Target, the 50S ribosomal protein L11 methyltransferase of Lactobacillales: HPLRVSRFLTIVPKWEHYTPQQPDELVLTLDPGMAFGTDTHPTTQLMLSLLESLVRGGETMIDVGTGSGILAIAAERLGVSQILATDVDEIAVKNAQANIALNPVSHITVKA

Starting nanobody, numbered sequentially along its chain: EVQLVESGGGLVQAGGSLRLSCVASGIDINNYVNAWYRQPPGNERDWVATIRPSRTRYADSVKGRFTVSRDNAKNTLYLQMNSLEPEDTATYYCWDSRNNIWGQGTLVTVSS

Folding the sequences together gives this model.
């Protein structure tokens, strides 16, 4: 089921139909079969909250150990202009690419 | 075809006010992230303000004096600048997250 990370940021599994509860709510869509437990972990939620507080718009970012790609996806949605997402695990790289495709983002490059 | 055009810059005495406009064409800026930056003569480009669907944020040096806003019907970003100081002298640029593009800039000169 959907996870509200903040007042304006919600993580939604790709199979769910979710209606934003507030104007301008950012909905991040993920495939739960790959890394859903990691994406709902309190540490991930804390990192998403920090991104929301720190991003000014127009920065560039490197996301090392991107896993599911959720931080890179959130960063672009919050206004980071270009993201390089890396992971040594090729399964993680494929997972990140799949999750990126589920979201309205276009400025993320994923590398092994 | 996709452009951001700033206007409203000029010469103003300290304590005065100006409103900058940034008109977007070829792209709809509504519900995305936009920002104002400025480049003082001989210095690096500095962050001024950000508008996101969820909230606005300001650099400490302009908080309380500057207000960023958006007119969705006119596809225009504004920066209202009050209580201007000579240190506000700069070329002001708007930025759009959707295409990761900058405007050409508009010069603001604040005389003492």

All structures and binding effects here are computed, and only experiments could confirm them.

## Trial 1: positions 53, 54, 98 and 100

The nanobody changes P to G at position 53, S to T at 54, R to E at 98 and N to D at 100. Predicted affinity decreases. Originally, CDR2's S54 rests on target F8, while CDR3's R98 and N100 meet target H107 and S81. The variant has no reliable pose, so the effect of its new acidic side chains cannot be traced.

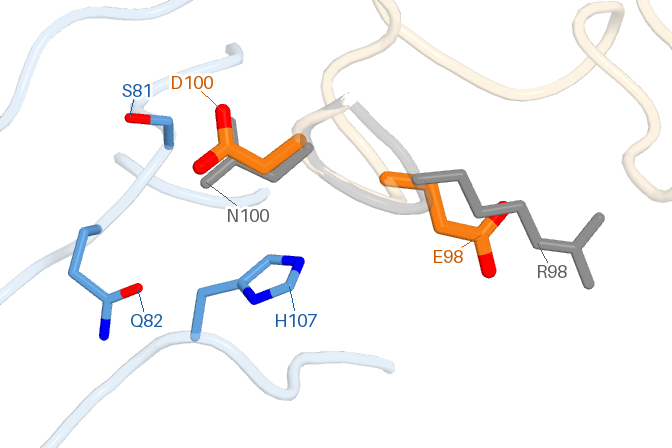
N to D at 100 and R to E at 98, overlaid on the earlier pose near target S81 and H107, with old side chains gray, new ones orange and target residues blue. Here and below, any dashes link polar atoms that lie close in one sampled model; the text follows the consensus of the predictions, so the two can differ.

## Trial 2: positions 50, 52, 97 and 98

Changing T to K at position 50, R to T at 52, S to V at 97 and R to Q at 98 is predicted to be harmful. Binder R52 hydrogen-bonds to the backbone of target E52 and V55, which the shorter threonine may not reach. Lysine would put positive charge beside target R56. Both explanations are tentative, as the variant cannot be placed confidently.

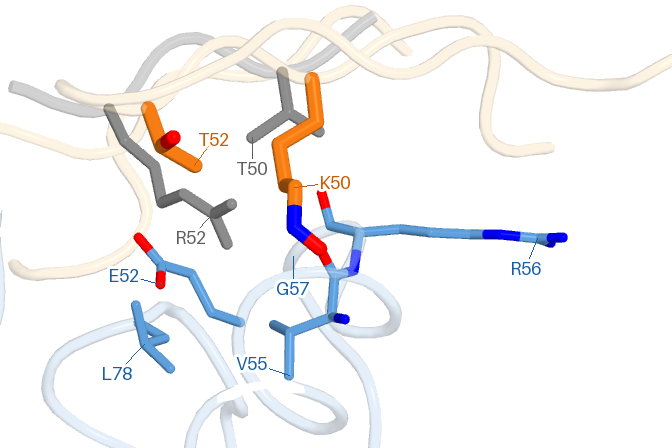
T to K at 50 and R to T at 52, with target E52, V55 and R56.

## Trial 3: positions 50, 53, 54 and 55

With T to V at position 50, P to A at 53, S to T at 54 and R to W at 55, predicted affinity decreases. Binder T50 and R55 hydrogen-bond to the backbone of target R56 and E52, respectively. Valine lacks threonine's hydroxyl and tryptophan lacks arginine's flexible reach, but no dependable pose shows whether either matters.

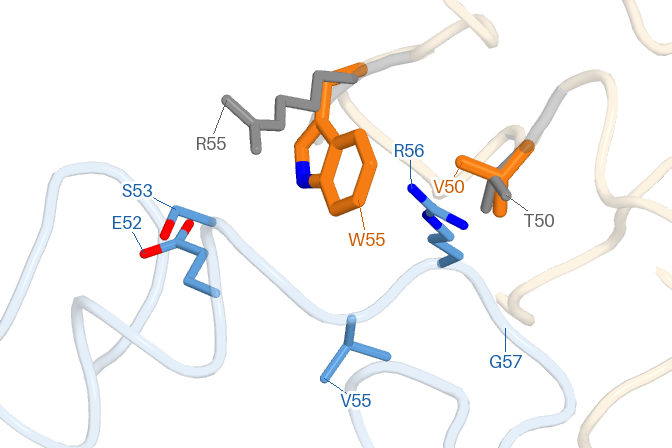
R to W at 55 and T to V at 50, overlaid on the earlier pose beside target E52 and R56.

## Trial 4: positions 30, 53 and 99

The mutations N to S at position 30, P to G at 53 and N to D at 99 are predicted to be harmful. Neither asparagine has a steady partner, and binder P53 only grazes target D24, so contacts do not explain the result. Glycine might loosen CDR2, though the variant's placement is uncertain.

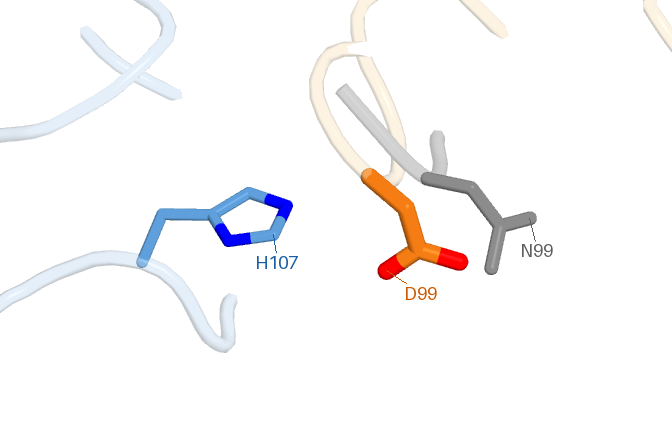
N to D at 99, overlaid on the earlier pose near target H107.

## Trial 5: positions 35, 50 and 57

After A to Q at position 35, T to E at 50 and R to I at 57, predicted affinity decreases. Binder R57 hydrogen-bonds to the backbone of target S53 and V55, which an isoleucine side chain cannot do. Glutamine adds bulk where A35 just brushes target R56. No convincing complex emerges, despite the glutamate introduced near that arginine.

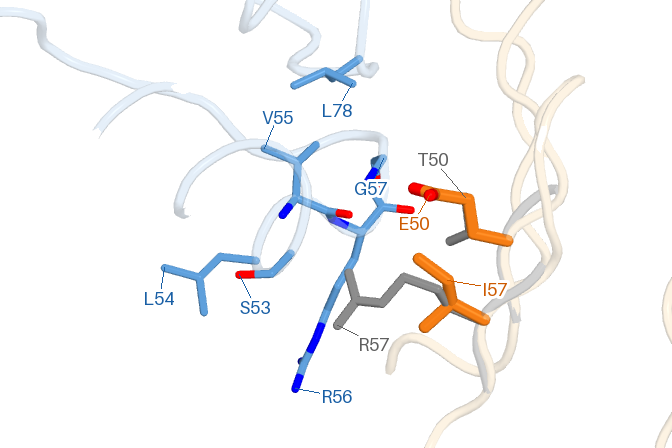
R to I at 57 and T to E at 50, overlaid on the earlier pose by target S53, V55 and R56.

## Trial 6: positions 31, 54 and 95

Together, N to I at position 31, S to E at 54 and W to D at 95 are predicted to be harmful. CDR3's W95 lies across target G57, G58, G79 and S81, where glycines leave backbone open to a flat ring. A small, charged aspartate probably covers this surface poorly, although the new contacts remain unresolved.

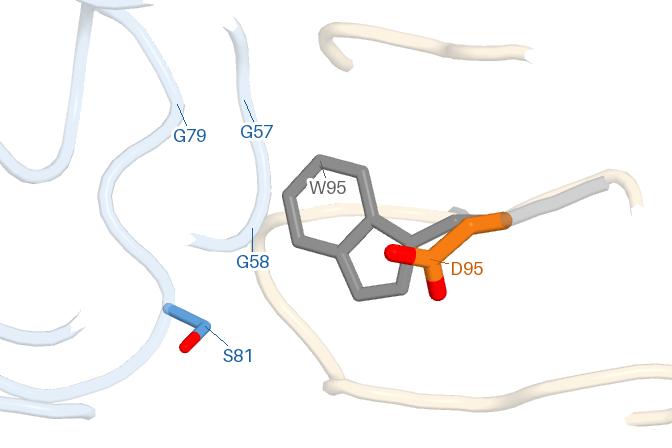
W to D at 95, overlaid on the earlier pose against target G57, G58, G79 and S81.

## Trial 7: positions 50, 55 and 98

Changing T to I at position 50, R to P at 55 and R to V at 98 decreases predicted affinity. The replacement side chains cannot form hydrogen bonds, so the links from binder T50 and R55 to the backbone of target R56 and E52 may be lost. The variant finds no trustworthy pose.

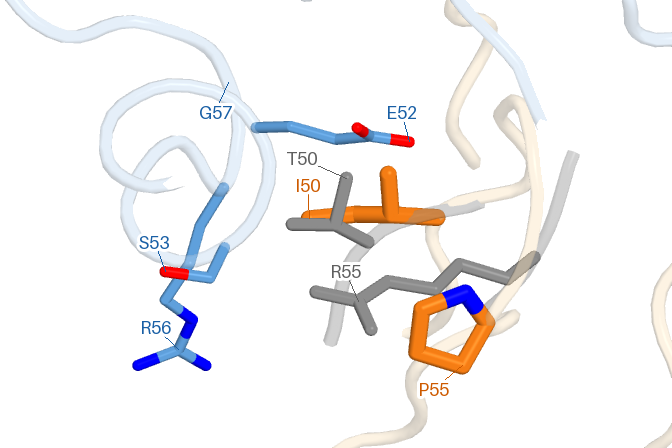
T to I at 50 and R to P at 55, with target E52 and R56.

## Trial 8: positions 52, 53 and 100

With R to Q at position 52, P to E at 53 and N to H at 100, predicted affinity increases. Binder Q52 gives up arginine's backbone hydrogen bonds, but E53 forms a salt bridge with target R7 and rests on F8, despite the like charge of nearby D24. Binder H100 extends asparagine's contact with target S81 to E76 and H107, hydrogen-bonding to H107 and the S81 backbone. These gains plausibly outweigh the losses, and all three mutations enter the running best.

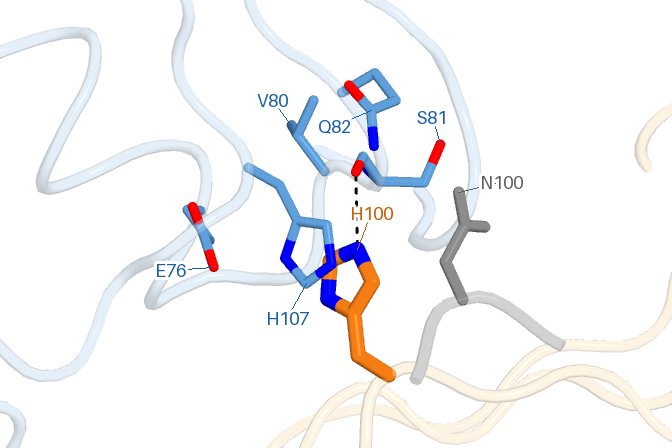
N to H at 100, with target E76, S81 and H107.

## Trial 9: positions 33, 35 and 53

The combination of V to G at position 33, A to L at 35 and E to K at 53 is predicted to be very harmful. Lysine reverses the charge that pairs with target R7. The other mutations remove and add bulk near target R56 and G57. Without a credible pose, repulsion is only one possible cause.

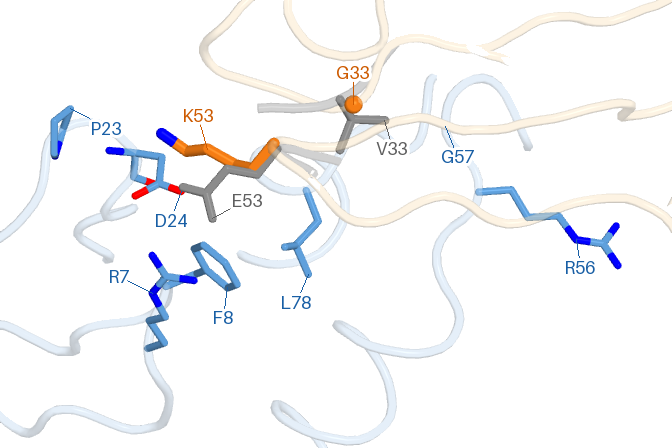
E to K at 53 and V to G at 33, overlaid on the earlier pose near target R7, D24 and L78.

## Trial 10: positions 32, 95, 97 and 100

After Y to F at position 32, W to F at 95, S to G at 97 and H to E at 100, predicted affinity decreases sharply. Binder Y32 hydrogen-bonds to target E52, and W95 to the G79 backbone, while phenylalanine has no side-chain donor for either role. Glutamate could also be repelled by target E76. The binding arrangement is too uncertain to separate these possibilities.

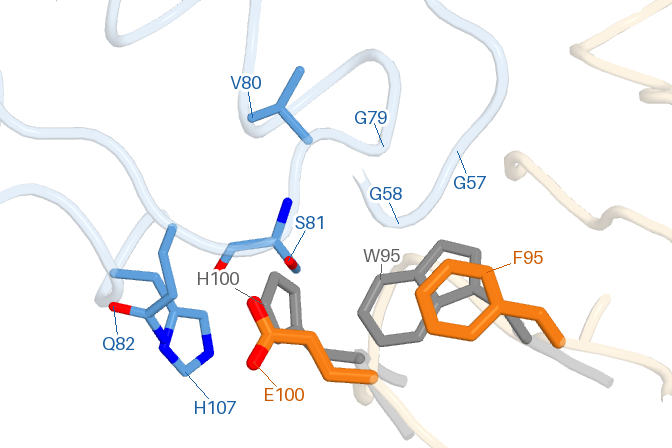
H to E at 100 and W to F at 95, with target G79, S81 and H107.

## Trial 11: positions 54, 57 and 100

Changing S to T at position 54, R to K at 57 and H back to N at 100 is predicted to be helpful. In a shifted pose, binder T54 hydrogen-bonds to target D24, where serine had no steady partner. Binder K57 bonds to the backbone of target E52, S53 and V55, whereas arginine reached only V55. Its ammonium group may suit the carbonyls exposed at this helix end.

Binder N100 keeps only the contact with target S81, and E53 loses its salt bridge, so neither that bridge nor the histidine appears essential. This variant becomes the running best.

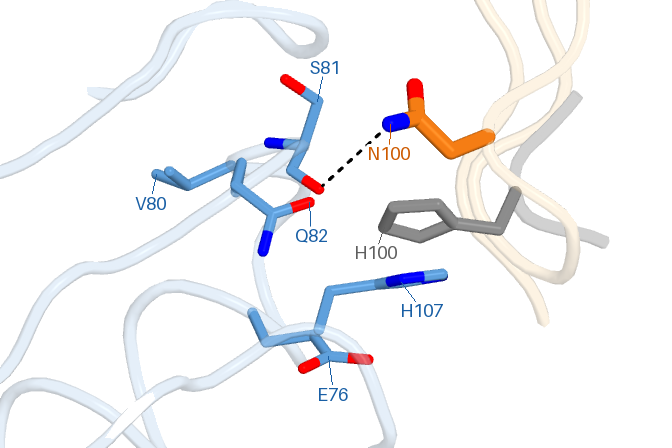
H to N at 100, with target E76, S81 and H107.

## Trial 12: positions 29, 31, 33 and 50

With I to L at position 29, N to L at 31, V to P at 33 and T to F at 50, predicted affinity increases. In CDR1, L29 makes no lasting contact, L31 newly touches target D24, and P33 keeps valine's packing on target L78 and G79. Binder F50 trades threonine's hydrogen bond for broader packing over target R56 and G57. A flat ring may suit this loop, although valine and isoleucine were tried only in other combinations.

Binder Q52 and T54 also gain hydrogen bonds to the target's R77 backbone and R7, respectively. All four mutations are carried forward.

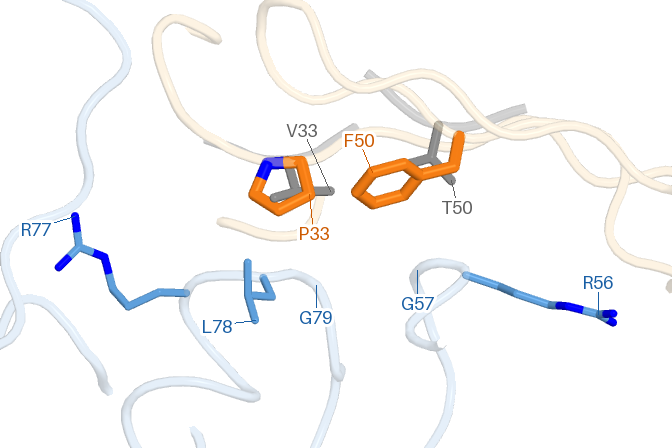
V to P at 33 and T to F at 50, with target R56, G57, L78 and G79.

## Trial 13: positions 31, 33 and 52

Reverting L to N at position 31, P to V at 33 and Q to R at 52 is predicted to be strongly harmful. Binder N31 loses touch with target D24, and V33 with L78. Binder R52 reaches target D24 and L26 in place of the R77 backbone. Binder T54 and R55 lose their hydrogen bonds to target R7 and E52, suggesting a wider disturbance of CDR2.

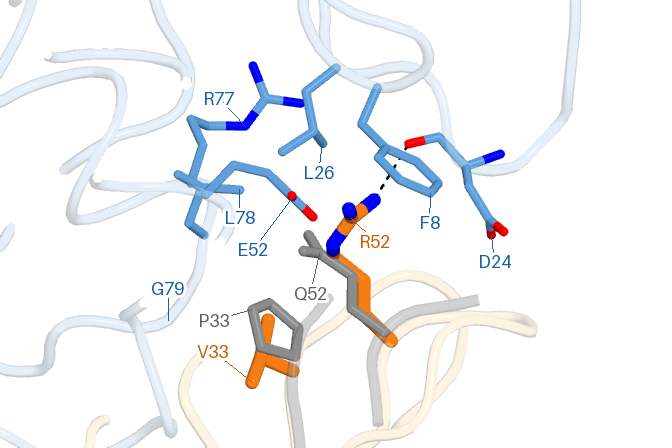
Q to R at 52 and P to V at 33, with target D24, L26, R77 and L78.

## Trial 14: positions 50, 52 and 57

Reverting F to T at position 50, Q to R at 52 and K to R at 57 greatly decreases predicted affinity. The pose shifts, and binder T50 regains its bond to target R56 but no longer covers G57. Binder R57 misses the target's E52 backbone. Binder R52 again turns to target D24, and the same T54 and R55 bonds vanish, hinting that arginine at 52 fits this remodelled loop poorly.

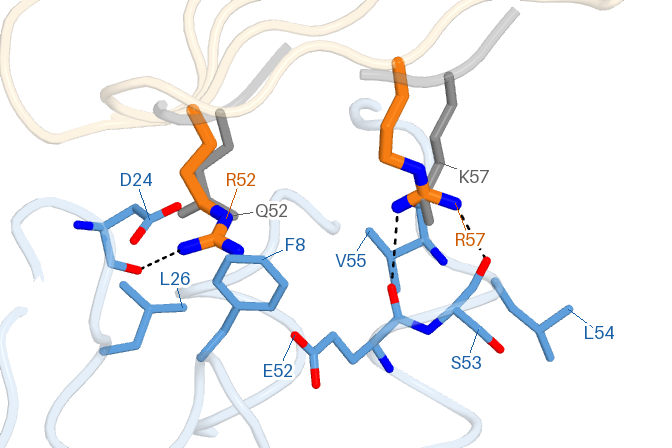
K to R at 57 and Q to R at 52, with target D24, L26, E52, S53 and V55.

## Trial 15: positions 33, 55, 57 and 99

The mutations P to A at position 33, R to I at 55, K to H at 57 and N to L at 99 are predicted to be very harmful. Binder R55 and K57 both hydrogen-bond to the backbone of target E52. Isoleucine has no side-chain donor and histidine is shorter than lysine, so this anchorage may fail, though no pose is firm enough to tell.

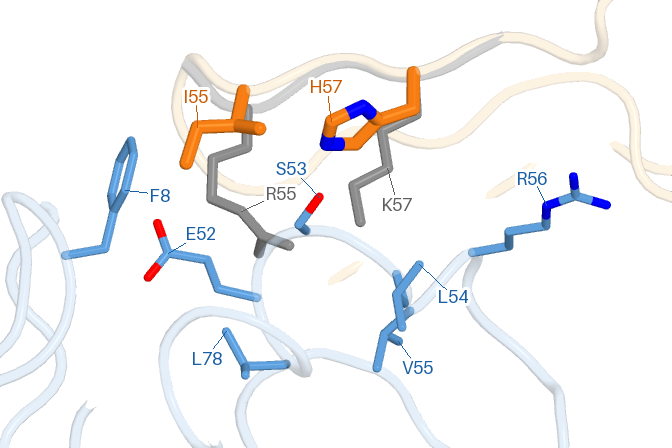
K to H at 57 and R to I at 55, overlaid on the earlier pose by target F8, E52, S53 and V55.

## Trial 16: positions 53, 57 and 98

With E to A at position 53, K to R at 57 and R to G at 98, predicted affinity decreases steeply. Alanine may lose glutamate's packing on target D24, and arginine may fit the helix end less well than lysine. Binder R98 bonds to target H107 through its backbone, which glycine retains but could make more mobile. No clear pose distinguishes these effects.

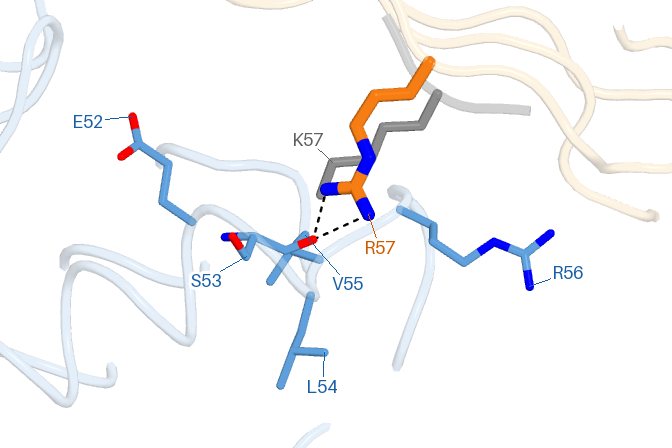
K to R at 57, with target E52, S53 and V55.

## What the predictions favor

The best design overall comes from trial 12: EVQLVESGGGLVQAGGSLRLSCVASGIDLNLYPNAWYRQPPGNERDWVAFIQETRTKYADSVKGRFTVSRDNAKNTLYLQMNSLEPEDTATYYCWDSRNNIWGQGTLVTVSS

It carries L29, L31, P33, F50, Q52, E53, T54 and K57. Its predicted affinity is far higher than at the start, with moderate confidence in the modelled interface.

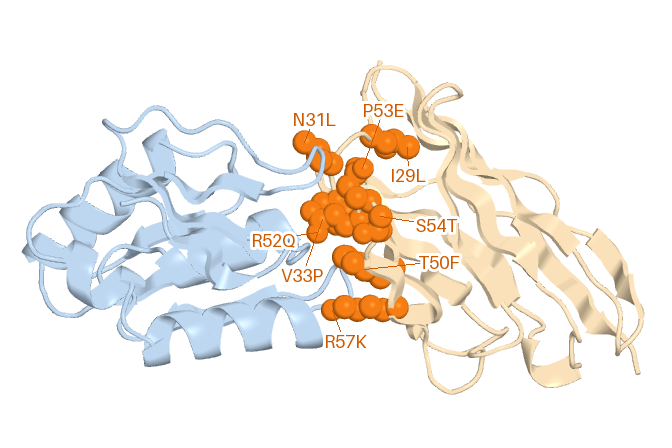
The final complex, with the target pale blue, the binder pale orange and side chains that differ from the start as orange spheres.

Because mutations always come in groups, each preference is an inference. The predictions favor hydrogen-bond donors facing exposed target backbone: binder K57 and R55 at the helix end around target E52, Q52 at target R77, and framework Y37 and W47 at target G57 and R56. They also favor flat aromatic rings, F50 and W95, over the target's glycine-rich loops, and compact P33 against target L78 and G79. Binder T54 offers a hydroxyl to target R7 and D24, L31 and E53 pack on D24, and the R98 backbone holds target H107.

The predictions argue against combinations that strip donors from binder positions 55 and 57, shrink W95, put lysine at 53, or return arginine to 52 or 57 once CDR2 is remodelled.